# Shaping a nanobody against a Shewanella CheW-like domain

This site on a CheW-like domain-containing protein from Shewanella poses a mixed chemical problem. Greasy valines and isoleucines lie on strands beside charged aspartates and a lysine, so a binder has to cover nonpolar surface without leaving polar groups buried and unpartnered.

The target sequence: MIKSMLTKVINLEPRYLGLISVDMDLDAERIIIMDRISGSILNNTLRPQSGISKTIVSKNYTTLNNIIVGIVDDNMTYNCKFIDGIQAELVDANTVDISQ

The starting binder, a 122-residue nanobody: EVQLQASGGGFVQPGGSLRLSCAASGSSFSLWTHGWFRQAPGKEREFVSAIMPFDPDKSYYADSVKGRFTISRDNSKNTVYLQMNSLRAEDTATYYCAPGATPYSSGGPSYWGQGTQVTVSS

Computed backbone of the complex, before any changes:
Amino acid sequence: MIKSMLTKVINLEPRYLGLISVDMDLDAERIIIMDRISGSILNNTLRPQSGISKTIVSKNYTTLNNIIVGIVDDNMTYNCKFIDGIQAELVDANTVDISQ
Amino acid sequence: EVQLQASGGGFVQPGGSLRLSCAASGSSFSLWTHGWFRQAPGKEREFVSAIMPFDPDKSYYADSVKGRFTISRDNSKNTVYLQMNSLRAEDTATYYCAPGATPYSSGGPSYWGQGTQVTVSS
Repeated sequence: MIKSMLTKVINLEPRYLGLISVDMDLDAERIIIMDRISGSILNNTLRPQSGISKTIVSKNYTTLNNIIVGIVDDNMTYNCKFIDGIQAELVDANTVDISQ
Repeated sequence: EVQLQASGGGFVQPGGSLRLSCAASGSSFSLWTHGWFRQAPGKEREFVSAIMPFDPDKSYYADSVKGRFTISRDNSKNTVYLQMNSLRAEDTATYYCAPGATPYSSGGPSYWGQGTQVTVSS
């Protein structure tokens, strides 16, 4: 009885988050993700081997266009490039795939 | 999960032109590489073209289509285009769009969706 009630309660409510998934340009060496209003850094990491960067953020970013995503070249061969006005994808924390 | 739908195929004479479209669903379209593969009957699927999210002017083309095909994207419509000019009989194939379709991408059958048929015949 008590085990089944605990299991039911644990599995009943989804937990929502924001996901920013980026398939980086082939030449990109680093990804930087920022809140465009506050300037807070949400991610600053080297390119993963797959080239696909996944960043979990607050669900608040799923209803606002407040994210700037940038790629940079640590050897400075190319200018940095940014895409503004990004909204995170709403995801269920229990099922989201964050593998890189 | 991204769902892609290719359209715009048809029958055309050699030397003719077609424009293919690929509409994507999902909020992350503007942050992803997109591209085209094609498969003729009895042949392996082959890379055609890809467009990068941050530097779309740096597009990739298979040698067999360079100078004849042009890839482009419209992020406001979540759509990738392939303008195919100077078409030849060997361009006859089913054309597929896929996310992450780059020269080094293996691409899986699981995201190929339905393709659009291009037939080049006199």

Nothing here is measured experimentally: structures and binding effects alike are computational predictions. Residues are numbered sequentially along each chain, not by an antibody scheme. Every substitution is in the binder, and each mutant is built on and compared with the baseline, the best design so far.

## 1. Leu31 to Ala

In the binder's CDR1 loop, Leu31 rests against target Val22, Val69, Ile83 and Ile86 and pairs its backbone with that of target Asp23. What happens when it becomes Ala?

Computed binding goes down sharply, and the mutant cannot be placed reliably on the target. Alanine offers the same backbone groups, so the likely loss is the branched side chain that covers this hydrophobic patch.

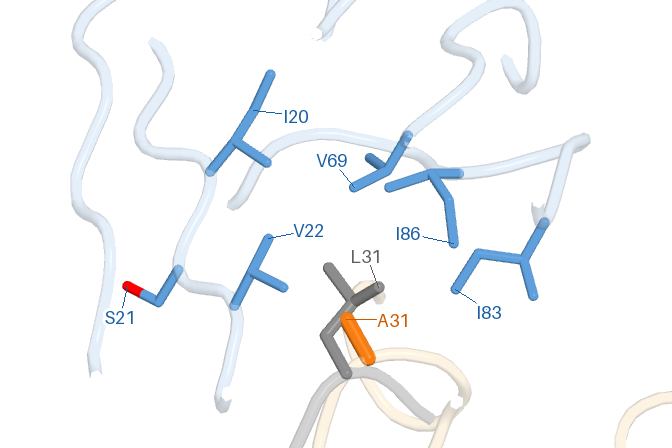
Leu31 to Ala, with the old side chain gray, the new one orange, and target residues including Val22, Val69, Ile83 and Ile86 blue. Dashes in these pictures mark polar contacts in a single prediction; the text counts only contacts that most of the models share.

## 2. Pro53 to His

Pro53, in CDR2, lies against target Asp25. How does His fare there?

It ranks far worse, with no dependable binding geometry. There are no new contacts to interpret, but the bulkier imidazole ring may not fit so close to the target.

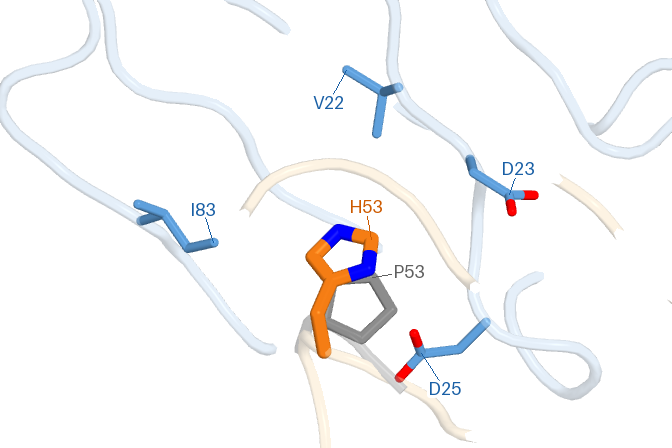
Pro53 to His, near target Val22, Asp23, Asp25 and Ile83.

## 3. Pro53 to Ala

What if the same proline beside target Asp25 becomes Ala?

The mutant ranks better and becomes the baseline. The backbone of Ala53 hydrogen-bonds to target Asp25, while binder Trp32 gains contact with target Val22 and binder Thr33 with target Asp23. Unlike proline, alanine has a backbone NH to donate. Histidine has one too, so small size probably matters as well.

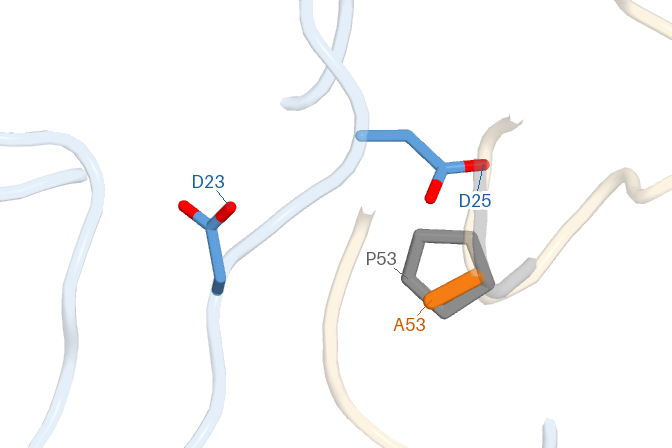
Pro53 to Ala, beside target Asp23 and Asp25.

## 4. Thr33 to Ala, Phe54 to Leu

Thr33 touches and hydrogen-bonds to target Asp23, and Phe54 nestles among target Val22, Asp25, Val69, Gly70, Ile71, Lys81 and Ile83. What does shrinking both do?

The pair is predicted to be severely damaging. Both positions keep backbone hydrogen bonds, but Ala33 lacks the hydroxyl, and the Leu54 side chain reaches only target Val69, Ile71 and Ile83. Binder Trp32 also loses contacts. A poorly filled pocket is a plausible cause, though the two effects cannot be separated.

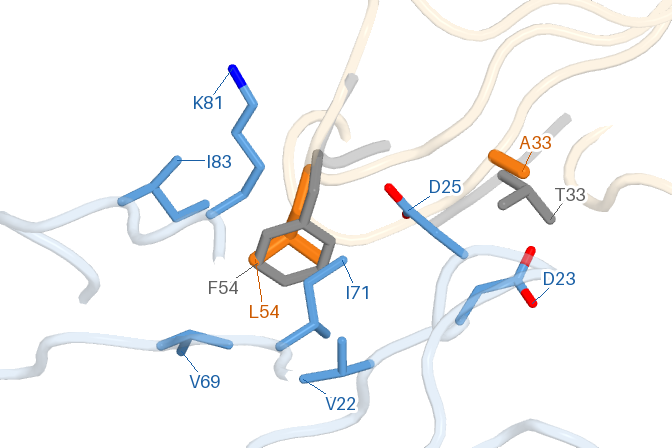
Thr33 to Ala and Phe54 to Leu, with target Asp23, Asp25, Val69, Ile71 and Ile83.

## 5. Leu31 to Ala, Trp32 to Tyr

Leu31 covers the hydrophobic patch, while Trp32 hydrogen-bonds to target Ser21 and lies along target Val22, Asp23 and Ile52. How do Ala and Tyr compare?

They underperform badly in silico, yielding no trustworthy pose. Leu31 to Ala does this by itself, so the result says little about tyrosine at position 32.

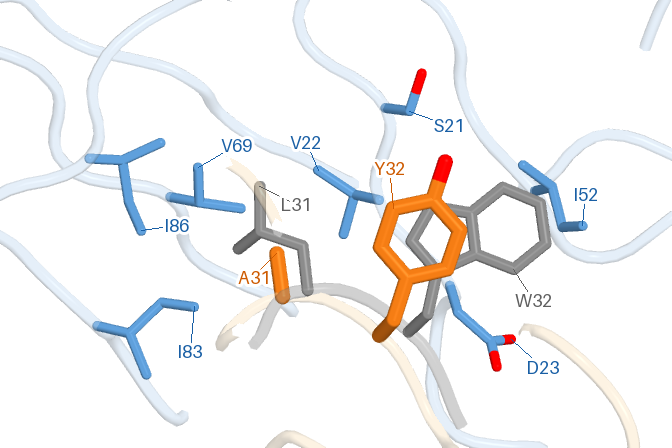
Leu31 to Ala and Trp32 to Tyr, with target Ser21, Val22, Ile52, Val69 and Ile86.

## 6. Thr33 to Gly, Met52 to Pro

Thr33 engages target Asp23 through both backbone and side chain, and Met52 leans on target Asp25 and Leu26. What follows when they become Gly and Pro?

Computed binding goes up, and both substitutions join the baseline. Gly33 keeps a backbone hydrogen bond to target Asp23, and Pro52 still meets target Asp25. Binder Lys58 now reaches target Tyr78, although Leu31 and Trp32 slip away from target Ile83 and Val22, respectively. The contacts alone do not explain the gain; the pair may favor a better-fitting loop shape.

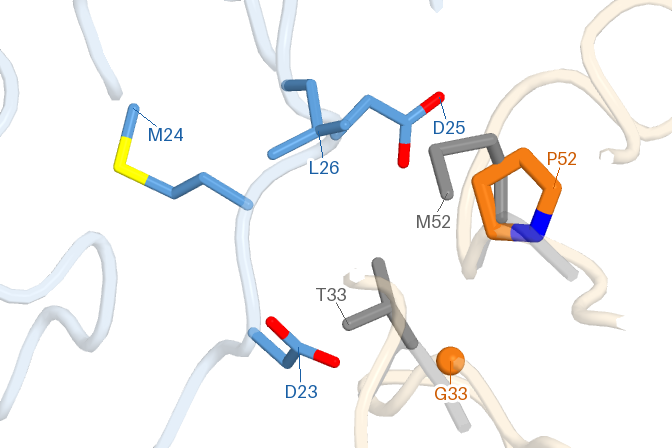
Thr33 to Gly and Met52 to Pro, along target Asp23, Met24, Asp25 and Leu26.

## 7. Phe54 to Gln

The Phe54 ring occupies the pocket lined by target Val22, Val69, Ile71 and Ile83. How does a polar Gln do there?

This mutant is expected to be a much weaker binder. Gln54 hydrogen-bonds to the target backbone at Asp23 and Asp25 and touches target Met24 and Ile71, but loses the rest of that lining. The binder's Asp55 and Lys58 also lose contacts. The added hydrogen bonds apparently cannot repay the loss of buried nonpolar surface.

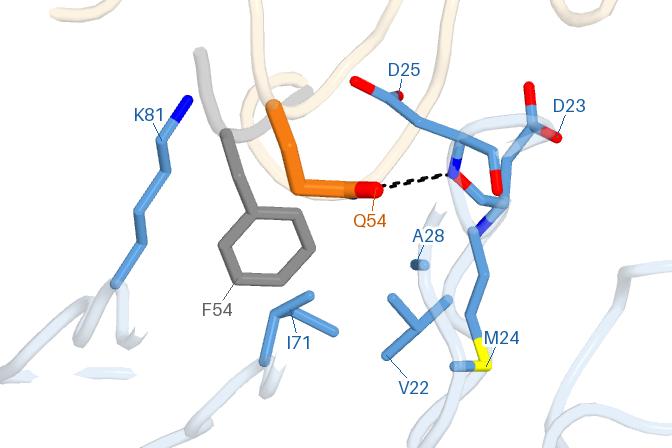
Phe54 to Gln, among target Val22, Asp23, Met24, Asp25, Ile71 and Lys81.

## 8. Tyr104 to Asn

Tyr104, in CDR3, has no lasting contact with the target in this baseline. Does changing it to Asn matter?

The substitution is predicted to be tolerated, ranking about the same, and the baseline keeps Tyr. Asn104 does not engage the target either, which probably explains the indifference.

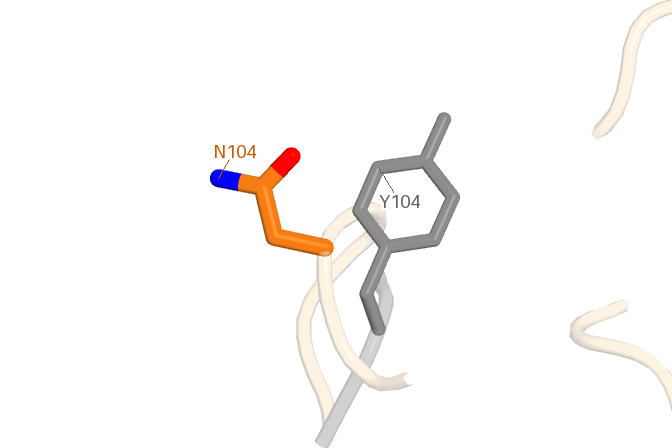
Tyr104 to Asn, with no target residue close enough to draw.

## 9. Ser30 to Thr, Leu31 to Phe, Phe54 to Leu, Lys58 to Tyr

Ser30 grazes target Ile83 and Ile86, Leu31 and Phe54 both meet target Val22 and Val69, and Lys58 forms a salt bridge with target Asp27. What comes of replacing all four?

The mutant ranks far worse and has no reliable placement. Swapping leucine and phenylalanine preserves their combined greasiness, so shape may matter, but removing the lysine's charge could also contribute.

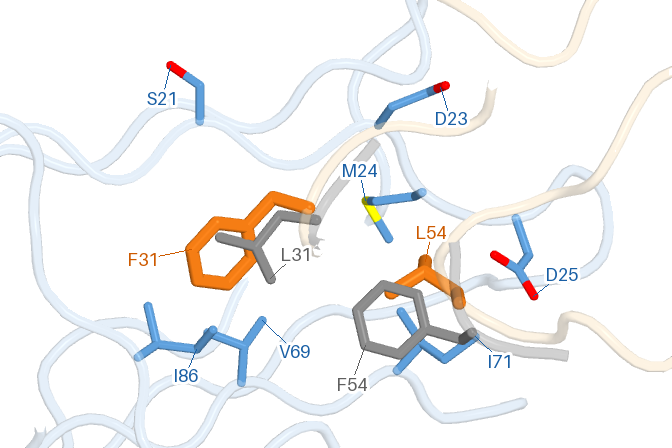
Leu31 to Phe and Phe54 to Leu, laid onto the baseline pose near target Asp23, Asp25, Val69, Ile71 and Ile86.

## 10. Ser30 to Trp, Ala101 to Arg

Ser30 only skims target Ile83 and Ile86, and Ala101 in CDR3 has no steady partner. What do larger side chains bring?

Computed binding goes down. Trp30 settles against both isoleucines, Arg101 finds no consistent contact, and binder Phe54 loses touch with target Gly70. Added hydrophobic contact is evidently no guarantee of a gain, though either substitution could be responsible.

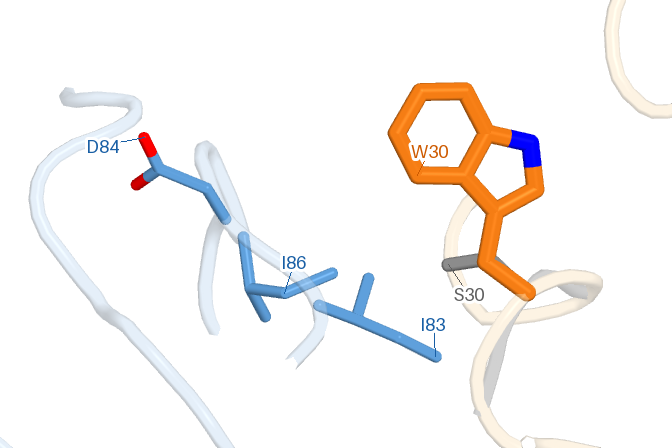
Ser30 to Trp, beside target Ile83, Asp84 and Ile86.

## 11. Ser30 to Leu, Leu31 to Asn, Phe54 to His, Asp55 to Ile

Ser30 borders the hydrophobic surface that Leu31 and Phe54 cover, while Asp55 touches target Lys81 and bonds through its backbone to target Asp25. How does redistributing polar and greasy groups play out?

It is predicted to be highly damaging, and no convincing complex emerges. Polar residues at 31 and 54 are the likeliest cause, given the earlier single substitutions there.

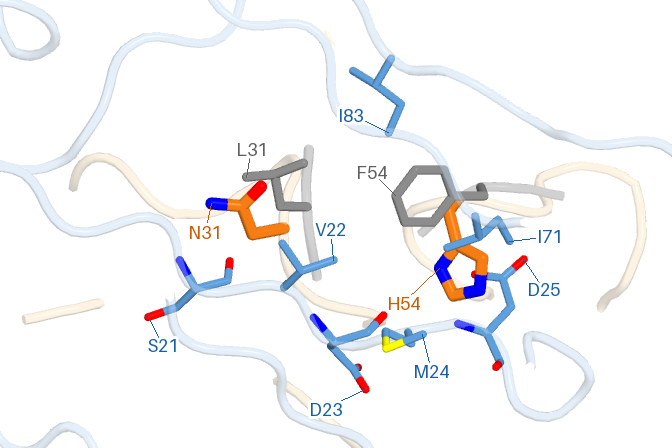
Leu31 to Asn and Phe54 to His, laid onto the baseline pose near target Val22, Asp23, Asp25, Ile71 and Ile83.

## 12. Ser27 to Met, Ser28 to Asn, Ser30 to Arg, His34 to Met

In CDR1, Ser28 brushes target Gln87 and Ser30 brushes target Ile83 and Ile86, while Ser27 and His34 make no stable contact. What is the effect of changing these together?

The mutant outperforms the baseline in silico, and all four substitutions carry forward. Arg30 lies against target Ile83 and hydrogen-bonds to the backbone of target Asp84. Asn28 lightly touches target Ile86 and Gln87, neither methionine engages, and binder Phe54 loses target Gly70. Arginine's long stem and polar tip seem suited to the patch's rim, but its contribution is not isolated.

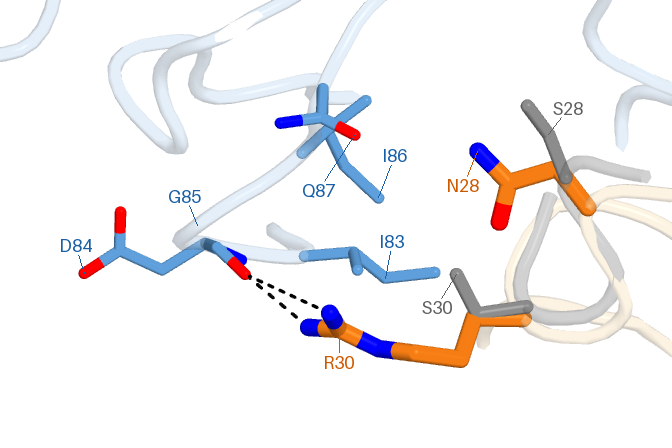
Ser28 to Asn and Ser30 to Arg, along target Ile83 through Gln87.

## 13. Asn28 to Asp, Leu31 to Arg, Trp32 to Ile, Pro52 to Val

Asn28 skirts target Ile86 and Gln87, Leu31 sits on the hydrophobic patch, Trp32 meets target Asp23 and Ile52, and Pro52 meets target Asp25. Where does this combination rank?

It ranks far worse, and its position on the target is uncertain. Putting a charged arginine against valines and isoleucines is probably costly, although the other substitutions may share the blame.

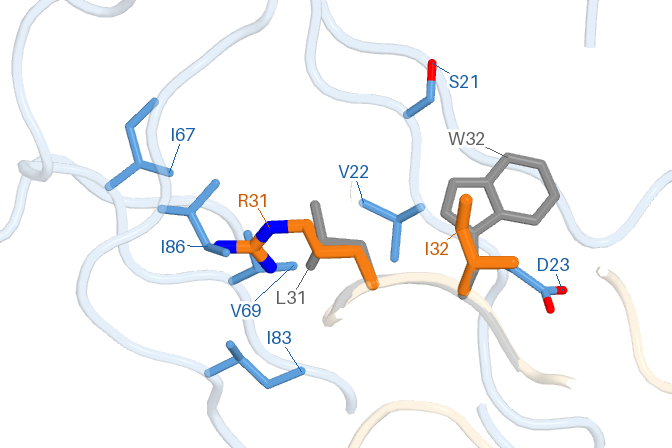
Leu31 to Arg and Trp32 to Ile, laid onto the baseline pose near target Val22, Asp23, Val69, Ile83 and Ile86.

## 14. Pro52 to Gly

The Pro52 ring rests against target Asp25. What happens with Gly, which has no side chain?

The mutant is expected to be a weaker binder. Gly52 hardly reaches that aspartate, though binder Phe54 regains target Gly70 and the backbone of binder Ala101 bonds to target Asp23. Proline may help both by direct contact and by restraining CDR2.

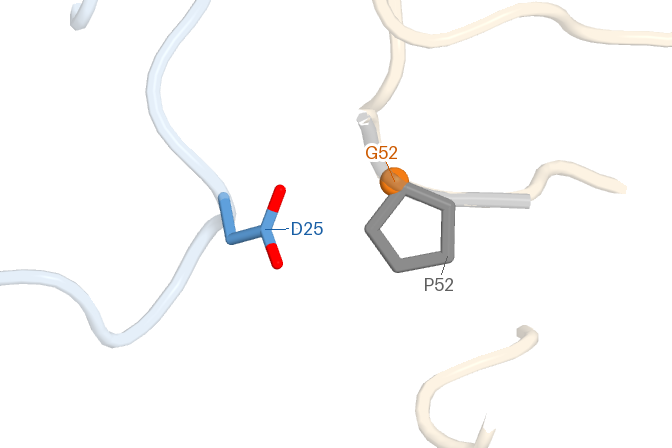
Pro52 to Gly, beside target Asp25.

## 15. Leu31 to Met, Lys58 to Gly

Leu31 contacts target Val22, Val69, Ile83 and Ile86, while Lys58 pairs with target Asp27 and leans on target Tyr78. How do Met and Gly serve?

They underperform in silico. Met31 keeps all of leucine's partners, whereas Gly58 keeps none of lysine's, and binder Arg30 comes away from target Ile83. The missing lysine contacts are the simplest explanation, but a cost from the more flexible methionine cannot be excluded.

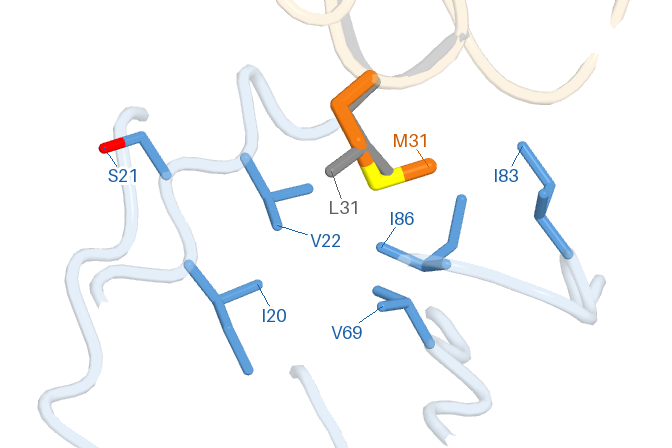
Leu31 to Met, among target Val22, Val69, Ile83 and Ile86.

## 16. Tyr104 to Asn, Ser106 to Pro

In this baseline Tyr104 touches target Leu26, while Ser106 has no regular partner. What does altering both do?

Computed binding is essentially unchanged, and the baseline stays. Neither new residue holds a contact with the target, which suggests that the tyrosine's contact is worth little.

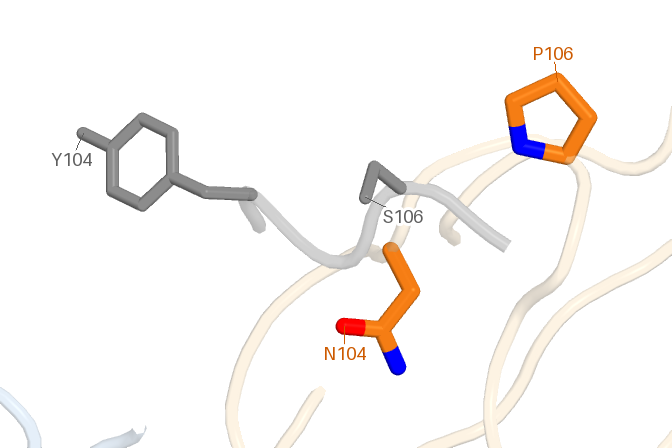
Tyr104 to Asn and Ser106 to Pro, with the old binder laid onto the new pose and no target residue near enough to draw.

## 17. Arg30 to Tyr, Pro52 to Leu, Phe54 to Tyr, Tyr104 to Arg

Arg30 engages target Ile83 and Asp84, Pro52 and Tyr104 touch target Asp25 and Leu26, respectively, and Phe54 fills its pocket. How does this set fare?

Computed binding goes down steeply. Tyr30 shifts to target Ile86 without arginine's hydrogen bond, Tyr54 loses target Val69, Leu52 retains target Asp25, and Arg104 only grazes target Leu26. Binder Asp55 gains a salt bridge to target Lys81, while binder Lys58 loses target Tyr78. A hydroxyl may sit poorly in the greasy pocket, but no single cause is established.

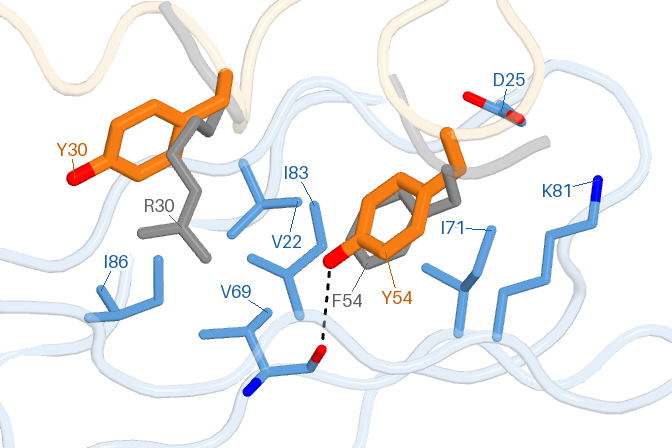
Arg30 to Tyr and Phe54 to Tyr, with target Val22, Val69, Ile71, Lys81, Ile83 and Ile86.

## What does this target want from a binder?

The best design is mutant 12, which ranks far better than the start and has a confidently predicted interface. It carries Ser27 to Met, Ser28 to Asn, Ser30 to Arg, Thr33 to Gly, His34 to Met, Met52 to Pro and Pro53 to Ala.

Its sequence: EVQLQASGGGFVQPGGSLRLSCAASGMNFRLWGMGWFRQAPGKEREFVSAIPAFDPDKSYYADSVKGRFTISRDNSKNTVYLQMNSLRAEDTATYYCAPGATPYSSGGPSYWGQGTQVTVSS

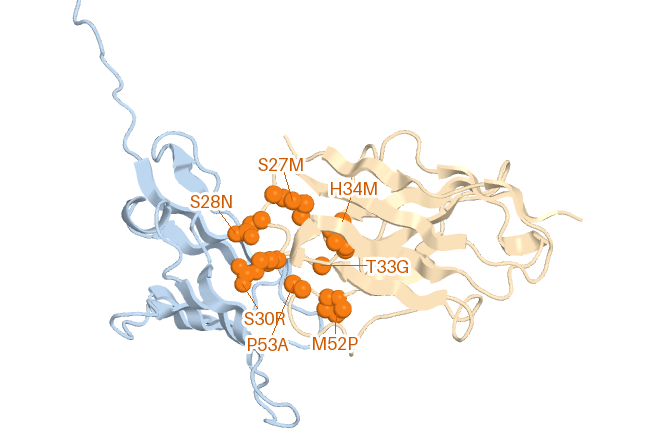
The whole final complex, with the target pale blue, the binder pale orange and side chains that differ from the start as orange spheres.

Above all, the predictions favor hydrophobic anchors, Leu31 and Phe54, on the surface formed by target Val22, Val69, Ile71, Ile83 and Ile86. Every mutant that alters either ranks lower. Binder Trp32 extends this cover to target Ile52, though it is never tested alone.

Around target Asp23 and Asp25, they favor backbone hydrogen bonds and compact binder residues: Gly33, Pro52 and Ala53. At the rim, the favored design has long, positively charged side chains, with Arg30 reaching the backbone of target Asp84 and Lys58 pairing with target Asp27, although the evidence for both comes from combined substitutions. Binder positions 104 and 106 appear permissive.

The predictions argue against shrinking the anchors or making them polar, putting a bulky ring at 53, or loosening 52 with glycine. Extra hydrogen bonds do not appear to make up for a poorly filled hydrophobic pocket.